# Editing a minibinder against a Corallococcus L7/L12 domain protein

Target sequence: MDFSKKAVDVLSELRGRGLTVEQALNEMRGMKLGLINVVKALRAVEGMGLRDAVDLMDSRGDSKEF

Starting binder sequence: SLKIVIKLAKDAINIFRGKDEKLVKLIKEPVEKAEKVAEDELIAGFAKEIAEILYEAAKRSKDEEVKEEILEDAELFEDLAEEFEEELSQ

A model of the two together, with the target as the first chain:
């Protein structure tokens, strides 16, 4: 499975359900899609700048779980 | 922090395993070096080194889909290097 596409699809679906970005990231934790794919998904789905996406994930302290 | 940039590079290794094994081998060396030092002042240099490895792999890639994946990641690490280089130049 293309984990880059899966990360975009999962984030988009969770956001469509009304979850906040933080709640969506909590749901994606443990899915092992790869942090790089989650960062790309934040950029694609939320329009987040690269530095902001990286800083968000860094600030959470759980980057290893993705 | 350098830890998160290392994680991004490790995920690239996982993505390209089975697709471009030379690329995987080349990324592992700077990742292992960065893990030993773990100093945030090294982020820009580390990201630059990863981007250079990815651009070279894209030049030799014969699979257009893999080449596009490599270029996307090369540009991501190049952008990261630029972001953190500006911070160090304050």
């Amino acid at each position: 499975m293309d984990f880059s596409k899966k990360a975009v699809d999962v984030l988009s679906e969770l956001r469509g359900r009304g979850l906040t970005v933080e709640q969506a990231l909590n749901e994606m934790r443990g899915m092992k899609l790869g942090l790089i794919n989650v960062v790309k998904a934040l950029r694609a789905v939320e329009g987040m700048g690269l530095r902001d996406a990286v800083d968000l994930m860094d600030s959470r302290g759980d980057s290893k779980e993705f | 922090s350098l830890k998160i940039v290392i994680k991004l590079a490790k995920d690239a290794i996982n993505i390209f395993r089975g697709k471009d094994e030379k690329l995987v081998k080349l990324i592992k060396e700077p990742v292992e070096k960065a893990e030993k030092v773990a100093e945030d002042e090294l982020i820009a240099g580390f990201a630059k080194e990863i981007a250079e490895i990815l651009y070279e792999a894209a030049k030799r890639s014969k699979d257009e889909e893999v080449k596009e994946e490599i270029l996307e990641d090369a540009e991501l690490f190049e952008d990261l290097a630029e972001e953190f280089e500006e911070e160090l130049s304050q």

The target was a ribosomal protein L7/L12 C-terminal domain-containing protein from Corallococcus, possibly a single domain of it. Its mostly helical site combined hydrophobic residues (Leu35, Ile36, Val39, Leu50, Val54) with basic ones (Lys40, Arg43, Arg51) and acidic ones (Asp55, Asp58). The 90-residue binder met it with its N-terminus, helix 1 and helix 4.

All structures and effects on binding were computed, and none was tested experimentally. Each round was compared with its parent, the best design up to that point.

## The N-terminal end and target Asp58

Round 1 combined I4V and A47S. Binder Ile4 had rested against target Leu35, Val54, Met57, Asp58 and Ser63, while binder Ala47, in helix 3, had no lasting target contact. The mutations were predicted to compromise affinity severely. No reliable bound arrangement emerged. Valine may have left a hollow that nothing else filled, although serine could also have disturbed the binder's fold.

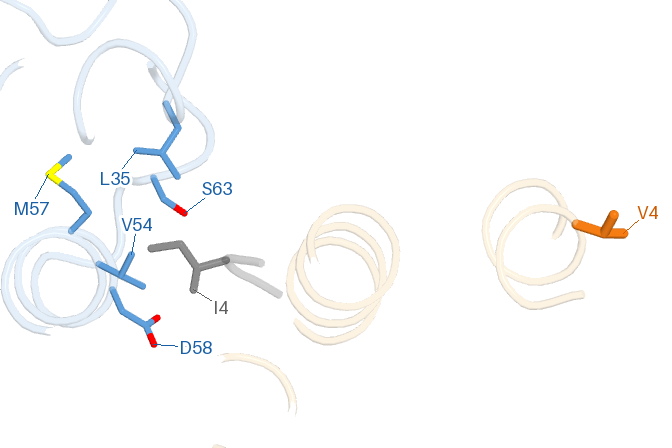
I4V overlaid on the parent's pose, with the old side chain gray, the new one orange, and target Leu35, Val54, Met57, Asp58 and Ser63 blue. The close-ups each come from a single predicted structure, whose polar contacts are dashed; the description keeps to bonds found in a majority of the models.

Round 2 paired S1N with D73R. Binder Ser1 had hydrogen-bonded to target Asp58, and binder Asp73 had formed a salt bridge with target Lys40. With these edits, the binder was expected to bind far less avidly. It could not be placed with confidence. Arginine facing a lysine suggested charge repulsion, but neither edit was tried alone.

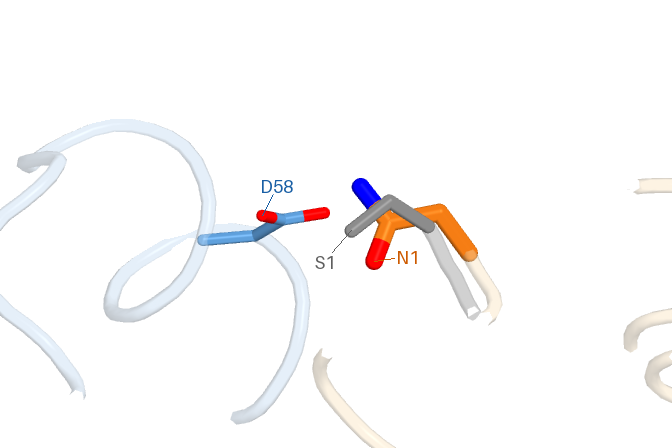
S1N overlaid on the parent's pose, beside target Asp58.

## Helices 1 and 4 across the hydrophobic patch

Round 3 made L76F in helix 4, where the leucine had lain against target Lys40 and Leu50. With L76F in place, predicted binding fell sharply. The modelled complex was too uncertain to read contacts from. A rigid aromatic ring probably fitted poorly in the space that leucine had occupied.

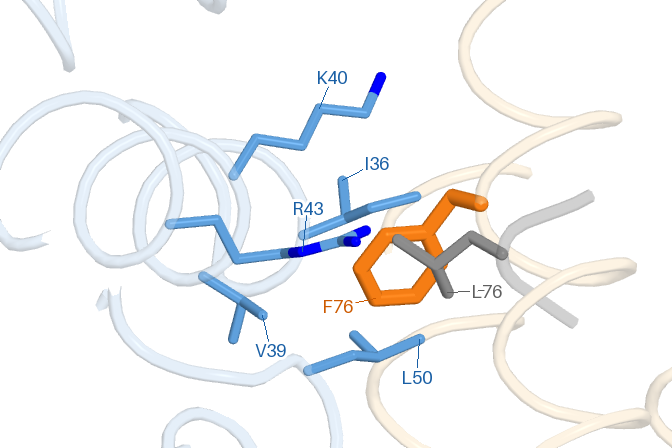
L76F among target Ile36, Val39, Lys40, Arg43 and Leu50.

Round 4 brought D11H, I15W, L76I and E83D. Binder Asp11 had hydrogen-bonded to the backbone of target Leu35 and Ile36, and binder Ile15 had grazed target Ile36 and Asn37. Binder Leu76 had met target Lys40 and Leu50, and binder Glu83 target Arg51. The mutations compromised predicted affinity.

Binder His11 kept the bond to target Leu35 alone, while binder Trp15 and Asp83 made only glancing contacts. Binder Ile76 additionally reached target Ile36 and Arg43, and salt bridges appeared elsewhere, but binder Ile4 lost target Leu35 and Met57. The losses along helix 1 may have outweighed the gains.

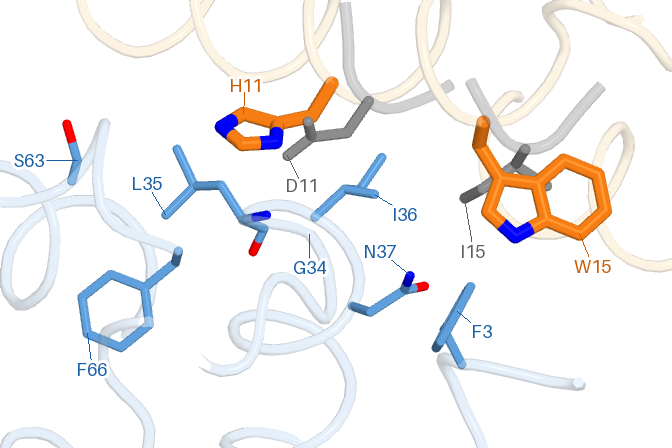
D11H and I15W with target residues including Phe3, Gly34, Leu35, Ile36 and Asn37.

Round 5 tried E72T and L76R. Binder Glu72 had formed a salt bridge with target Lys40, which binder Leu76 also touched. With both edits, the binder was predicted to bind much less avidly. No dependable complex was obtained. Removing an acid and adding a base near target Lys40 and Arg43 probably set positive charges against each other.

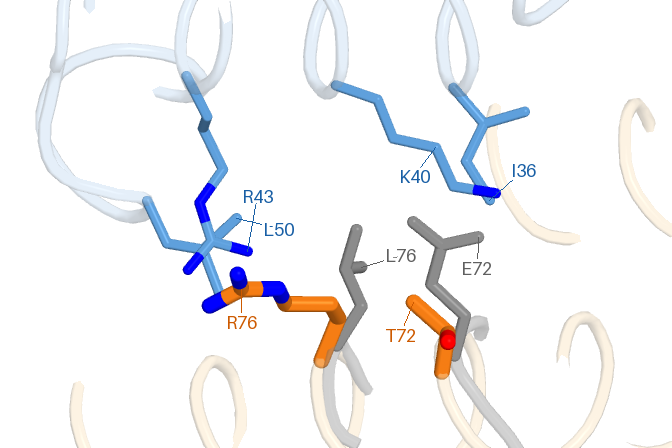
L76R and E72T overlaid on the parent's pose, near target Ile36, Lys40, Arg43 and Leu50.

Round 6 combined S1M, I4V, L8M and D79E. Binder Ser1 and Ile4 had sat around target Asp58, binder Leu8 had covered target Leu35 and Ile36, and binder Asp79 had only brushed target Arg43 and Leu50. With these edits in place, computed binding rose, and the variant became the parent.

Binder Met1 lay across target Arg51, Val54 and Asp55, and binder Met8 extended to target Val39 and Val54. Binder Glu79 formed a salt bridge with target Arg43 and leaned on target Leu50. Binder Val4 retained only target Asp58, and binder Asp11 lost some contacts. The flexible methionines may have made up for the smaller valine, which had lacked such help in round 1, but no single edit could be credited.

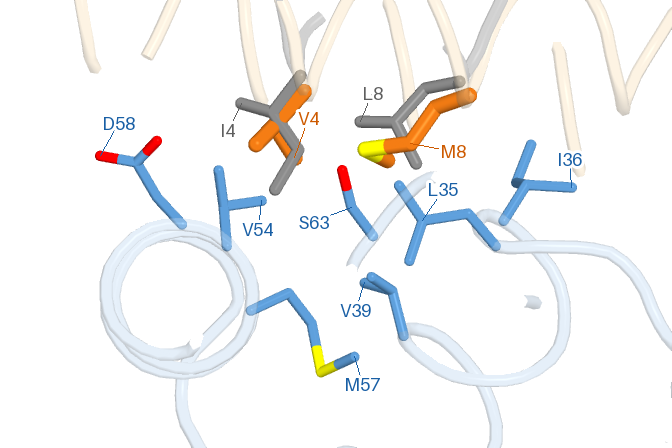
I4V and L8M with target residues including Leu35, Ile36, Val39, Val54 and Asp58.

## Helix 4 at target Lys40 and Arg43

Round 7 made D73N. In the new parent, binder Asp73 had touched target Ile36 and paired with target Lys40. The mutation was predicted to spare affinity, and was not kept. Asparagine replaced the salt bridge with a hydrogen bond, suggesting that a neutral polar partner sufficed here.

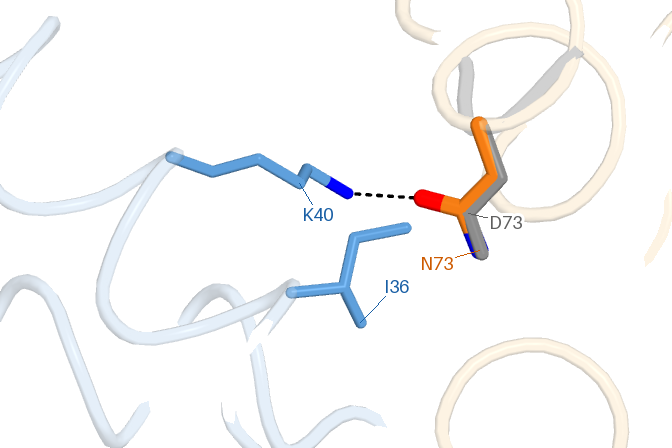
D73N beside target Ile36 and Lys40.

Round 8 made the reversion E79D, where the glutamate had reached target Arg43 and Leu50. With E79D, the binder was expected to bind far less avidly. Its position on the target became uncertain. Aspartate has the same charge but is a methylene shorter, so reach probably mattered. That need seemed to depend on the other round 6 edits, since the starting binder had docked with Asp79.

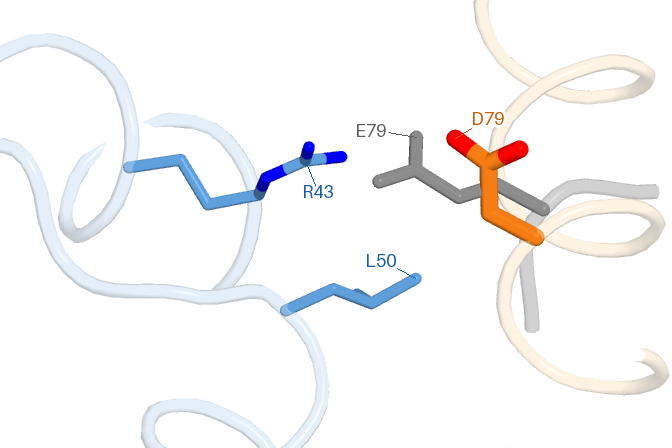
E79D beside target Arg43 and Leu50.

Round 9 grouped A12V, F77M, E79D and L80E. Binder Phe77 and, faintly, Ala12 had touched target Ile36. Binder Glu79 had paired with target Arg43, and binder Leu80 had rested on target Leu50. With this set in place, predicted binding fell steeply.

Binder Met77 lost steady contact, the salt bridge at position 79 disappeared, and binder Val12 and Glu80 only skimmed the target. E79D alone had been costly, and losing an aromatic contact while placing an acid beside hydrophobic residues was probably unhelpful too.

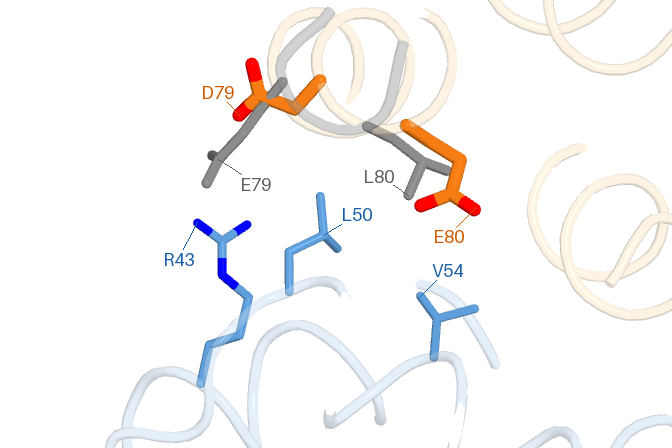
E79D and L80E near target Arg43, Leu50 and Val54.

## Around target Leu35, Ile36 and Leu50

Round 10 made D11M. The aspartate had sat against target Gly34 and hydrogen-bonded to the backbone of target Leu35. The mutation compromised modelled affinity. Methionine touched both residues but gave up the hydrogen bond. Exposed backbone amides at the start of a helix suit a carboxylate, which could explain why added packing was a poor substitute.

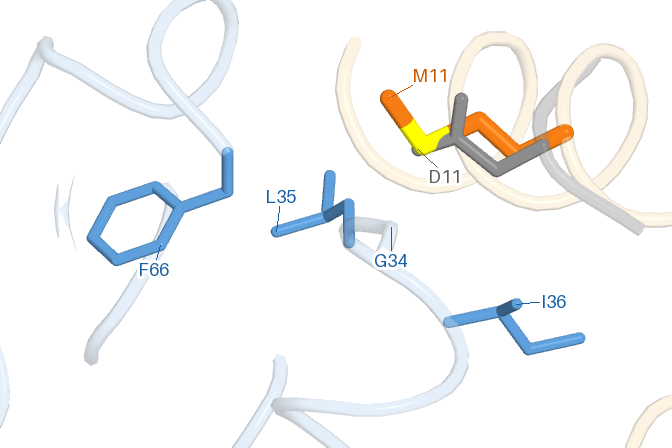
D11M with target Gly34, Leu35, Ile36 and Phe66.

Round 11 combined M1F, L76I, E79K and L80R. Binder Met1 had spanned target Arg51, Val54 and Asp55. The other three had all touched target Leu50, with the glutamate also bridging to target Arg43. With these edits, the binder was predicted to bind much less avidly. No trustworthy placement resulted. New positive charges near target Arg43 and Arg51 were a plausible cause, though inseparable from the changes in shape.

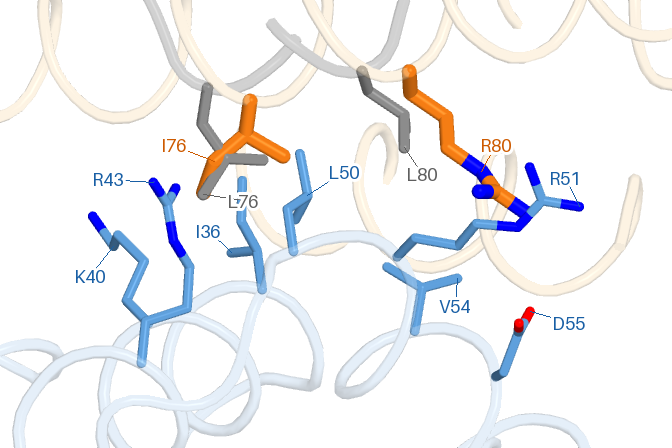
L76I and L80R with target residues including Lys40, Arg43, Leu50 and Arg51.

Round 12 made E72Q, at a glutamate that had formed a salt bridge with target Lys40. With E72Q in place, computed binding stayed about level, and the parent was retained. Glutamine scarcely reached the lysine. Neighbouring binder Asp73 may have been enough of a partner for it.

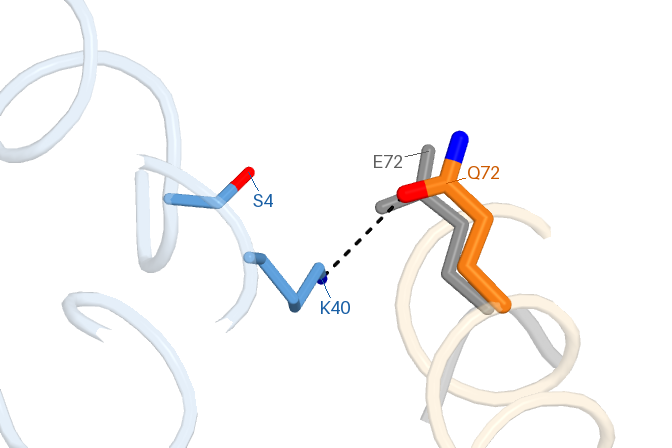
E72Q near target Ser4 and Lys40.

Round 13 made A12L in helix 1, where alanine had only grazed target Ile36. The mutation boosted predicted affinity and was carried forward. Leucine settled against that isoleucine, probably filling spare hydrophobic space. Nearby contacts shifted too: binder Met1 gained a backbone hydrogen bond to target Asp58 while leaving target Arg51, and binder Val4 took over from Met8 against target Val54.

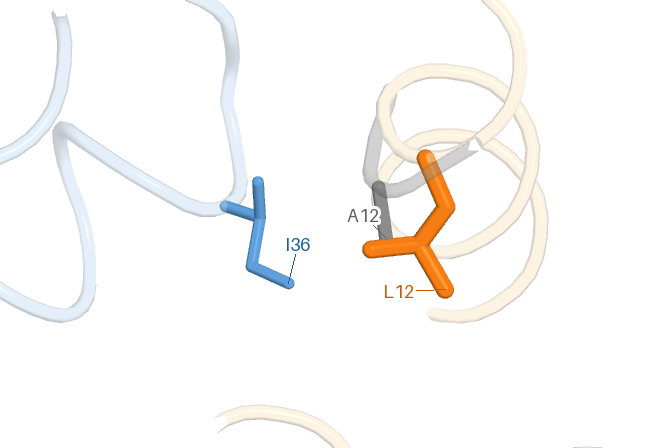
A12L beside target Ile36.

Round 14 made I15V, where the isoleucine had lightly touched target Ile36 and Asn37. With I15V, the binder was expected to bind less avidly. Valine made no lasting target contact, and binder Glu72 stopped packing against target Lys40. These small changes did not clearly explain the result.

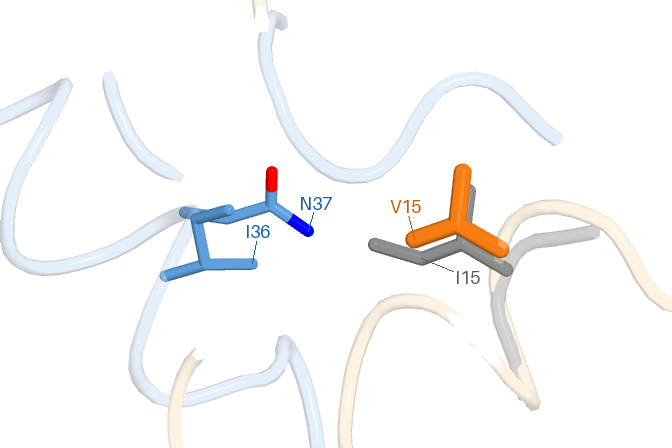
I15V near target Ile36 and Asn37.

Round 15 repeated I15V alongside L80I, at the leucine resting on target Leu50. With both in place, predicted binding fell. Binder Ile80 preserved that contact, while binder Val15 again stood clear of the target. Given round 14, the valine could have accounted for the decline.

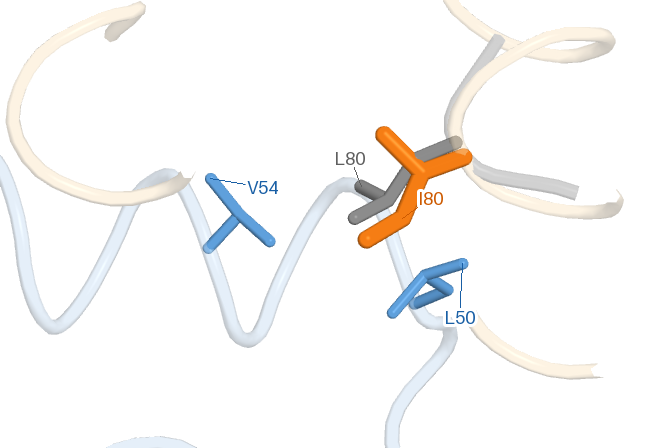
L80I beside target Leu50 and Val54.

## Along helix 4, between target Arg51 and Lys40

Round 16 paired E83D with E87K. Binder Glu83 had brushed target Arg51, and binder Glu87 had formed a salt bridge with it. The mutations were predicted to spare affinity, and the parent stood. Binder Asp83 skimmed target Leu50 and Arg51, and binder Lys87 made no stable contact. The lost bridge was apparently worth little, perhaps because it was exposed to solvent.

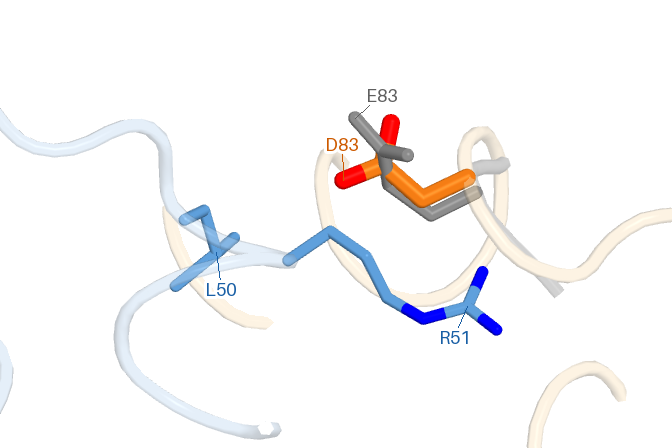
E83D near target Leu50 and Arg51.

Round 17 combined I15H and D73N. Binder Ile15 had grazed target Ile36 and Asn37, and binder Asp73 had paired with target Lys40. With these edits, the binder was predicted to bind more avidly, and both entered the parent.

Binder Asn73 hydrogen-bonded to target Lys40, while binder His15 had no steady partner on the target. Binder Glu72 lost its packing on that lysine, just as with I15V, so that loss did not track the outcome. D73N had been neutral in an earlier parent, hinting at a role for histidine or for the combination, but the contacts did not explain the gain.

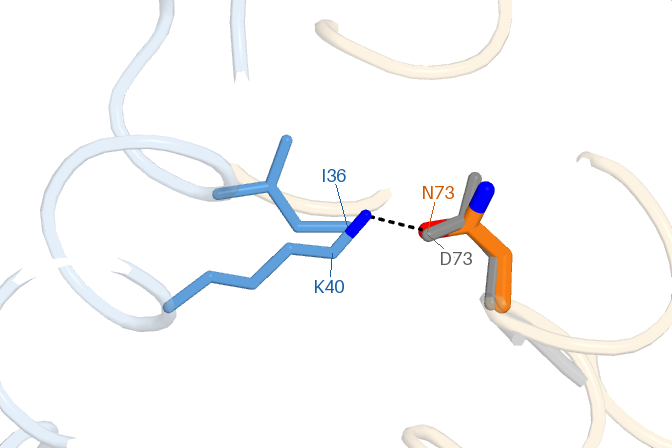
D73N with target Ile36 and Lys40.

Round 18 paired E56D with L80M. Binder Glu56, in helix 3, had no persistent target contact, and binder Leu80 had met target Leu50. With these edits in place, computed binding stayed about level, and neither was kept. Binder Asp56 remained off the interface and binder Met80 still touched target Leu50, suggesting that another hydrophobic side chain could serve there.

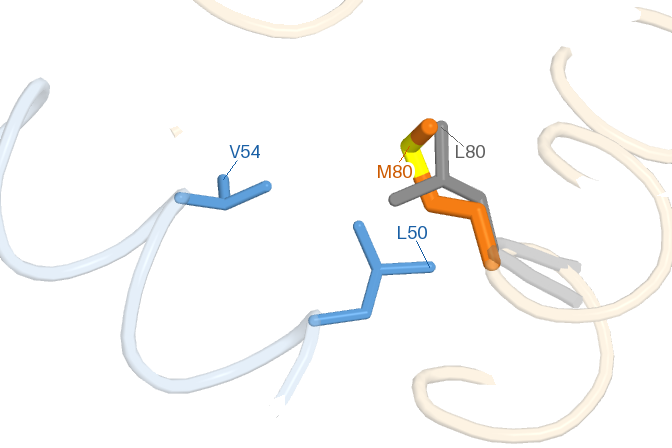
L80M beside target Leu50 and Val54.

## The whole interface

The best design came from round 17 and carried S1M, I4V, L8M, A12L, I15H, D73N and D79E. Its predicted binding was far better than that of the starting design, and its interface was modelled with confidence.

Final binder sequence: MLKVVIKMAKDLINHFRGKDEKLVKLIKEPVEKAEKVAEDELIAGFAKEIAEILYEAAKRSKDEEVKEEILENAELFEELAEEFEEELSQ

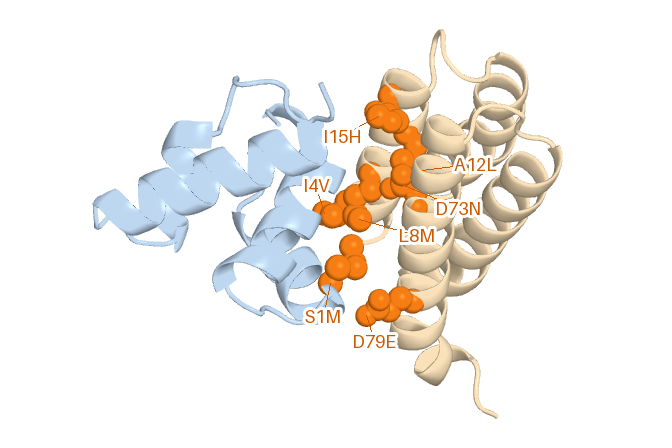
The final complex, with the target pale blue, the binder pale orange and the side chains that differ from the start as orange spheres.

The predictions favored broad hydrophobic cover of target Leu35, Ile36, Val39 and Val54. Binder Met1, Val4, Met8, Leu12 and Phe77 supplied it, with leucine over alanine at position 12 the clearest individual gain. Against target Leu50, they favored leucine at binder position 76 and accepted leucine or methionine at 80.

Among polar contacts, they favored binder Asp11 against the backbone of target Leu35 and Ile36, and binder Glu79, long enough to reach target Arg43. Around target Lys40, a neutral amide was tolerated at binder position 72 or 73, each tried with the other still acidic. The salt bridge from binder position 87 appeared dispensable.

In the binder, the predictions disfavored phenylalanine at 76, methionine at 11, valine at 15 and a return to aspartate at 79. Valine at 4 fared well only alongside the other round 6 edits. Every variant with a positive charge at 73, 76, 79 or 80 fared far worse, and although each carried other edits, the pattern argued for keeping basic side chains away from target Lys40 and Arg43.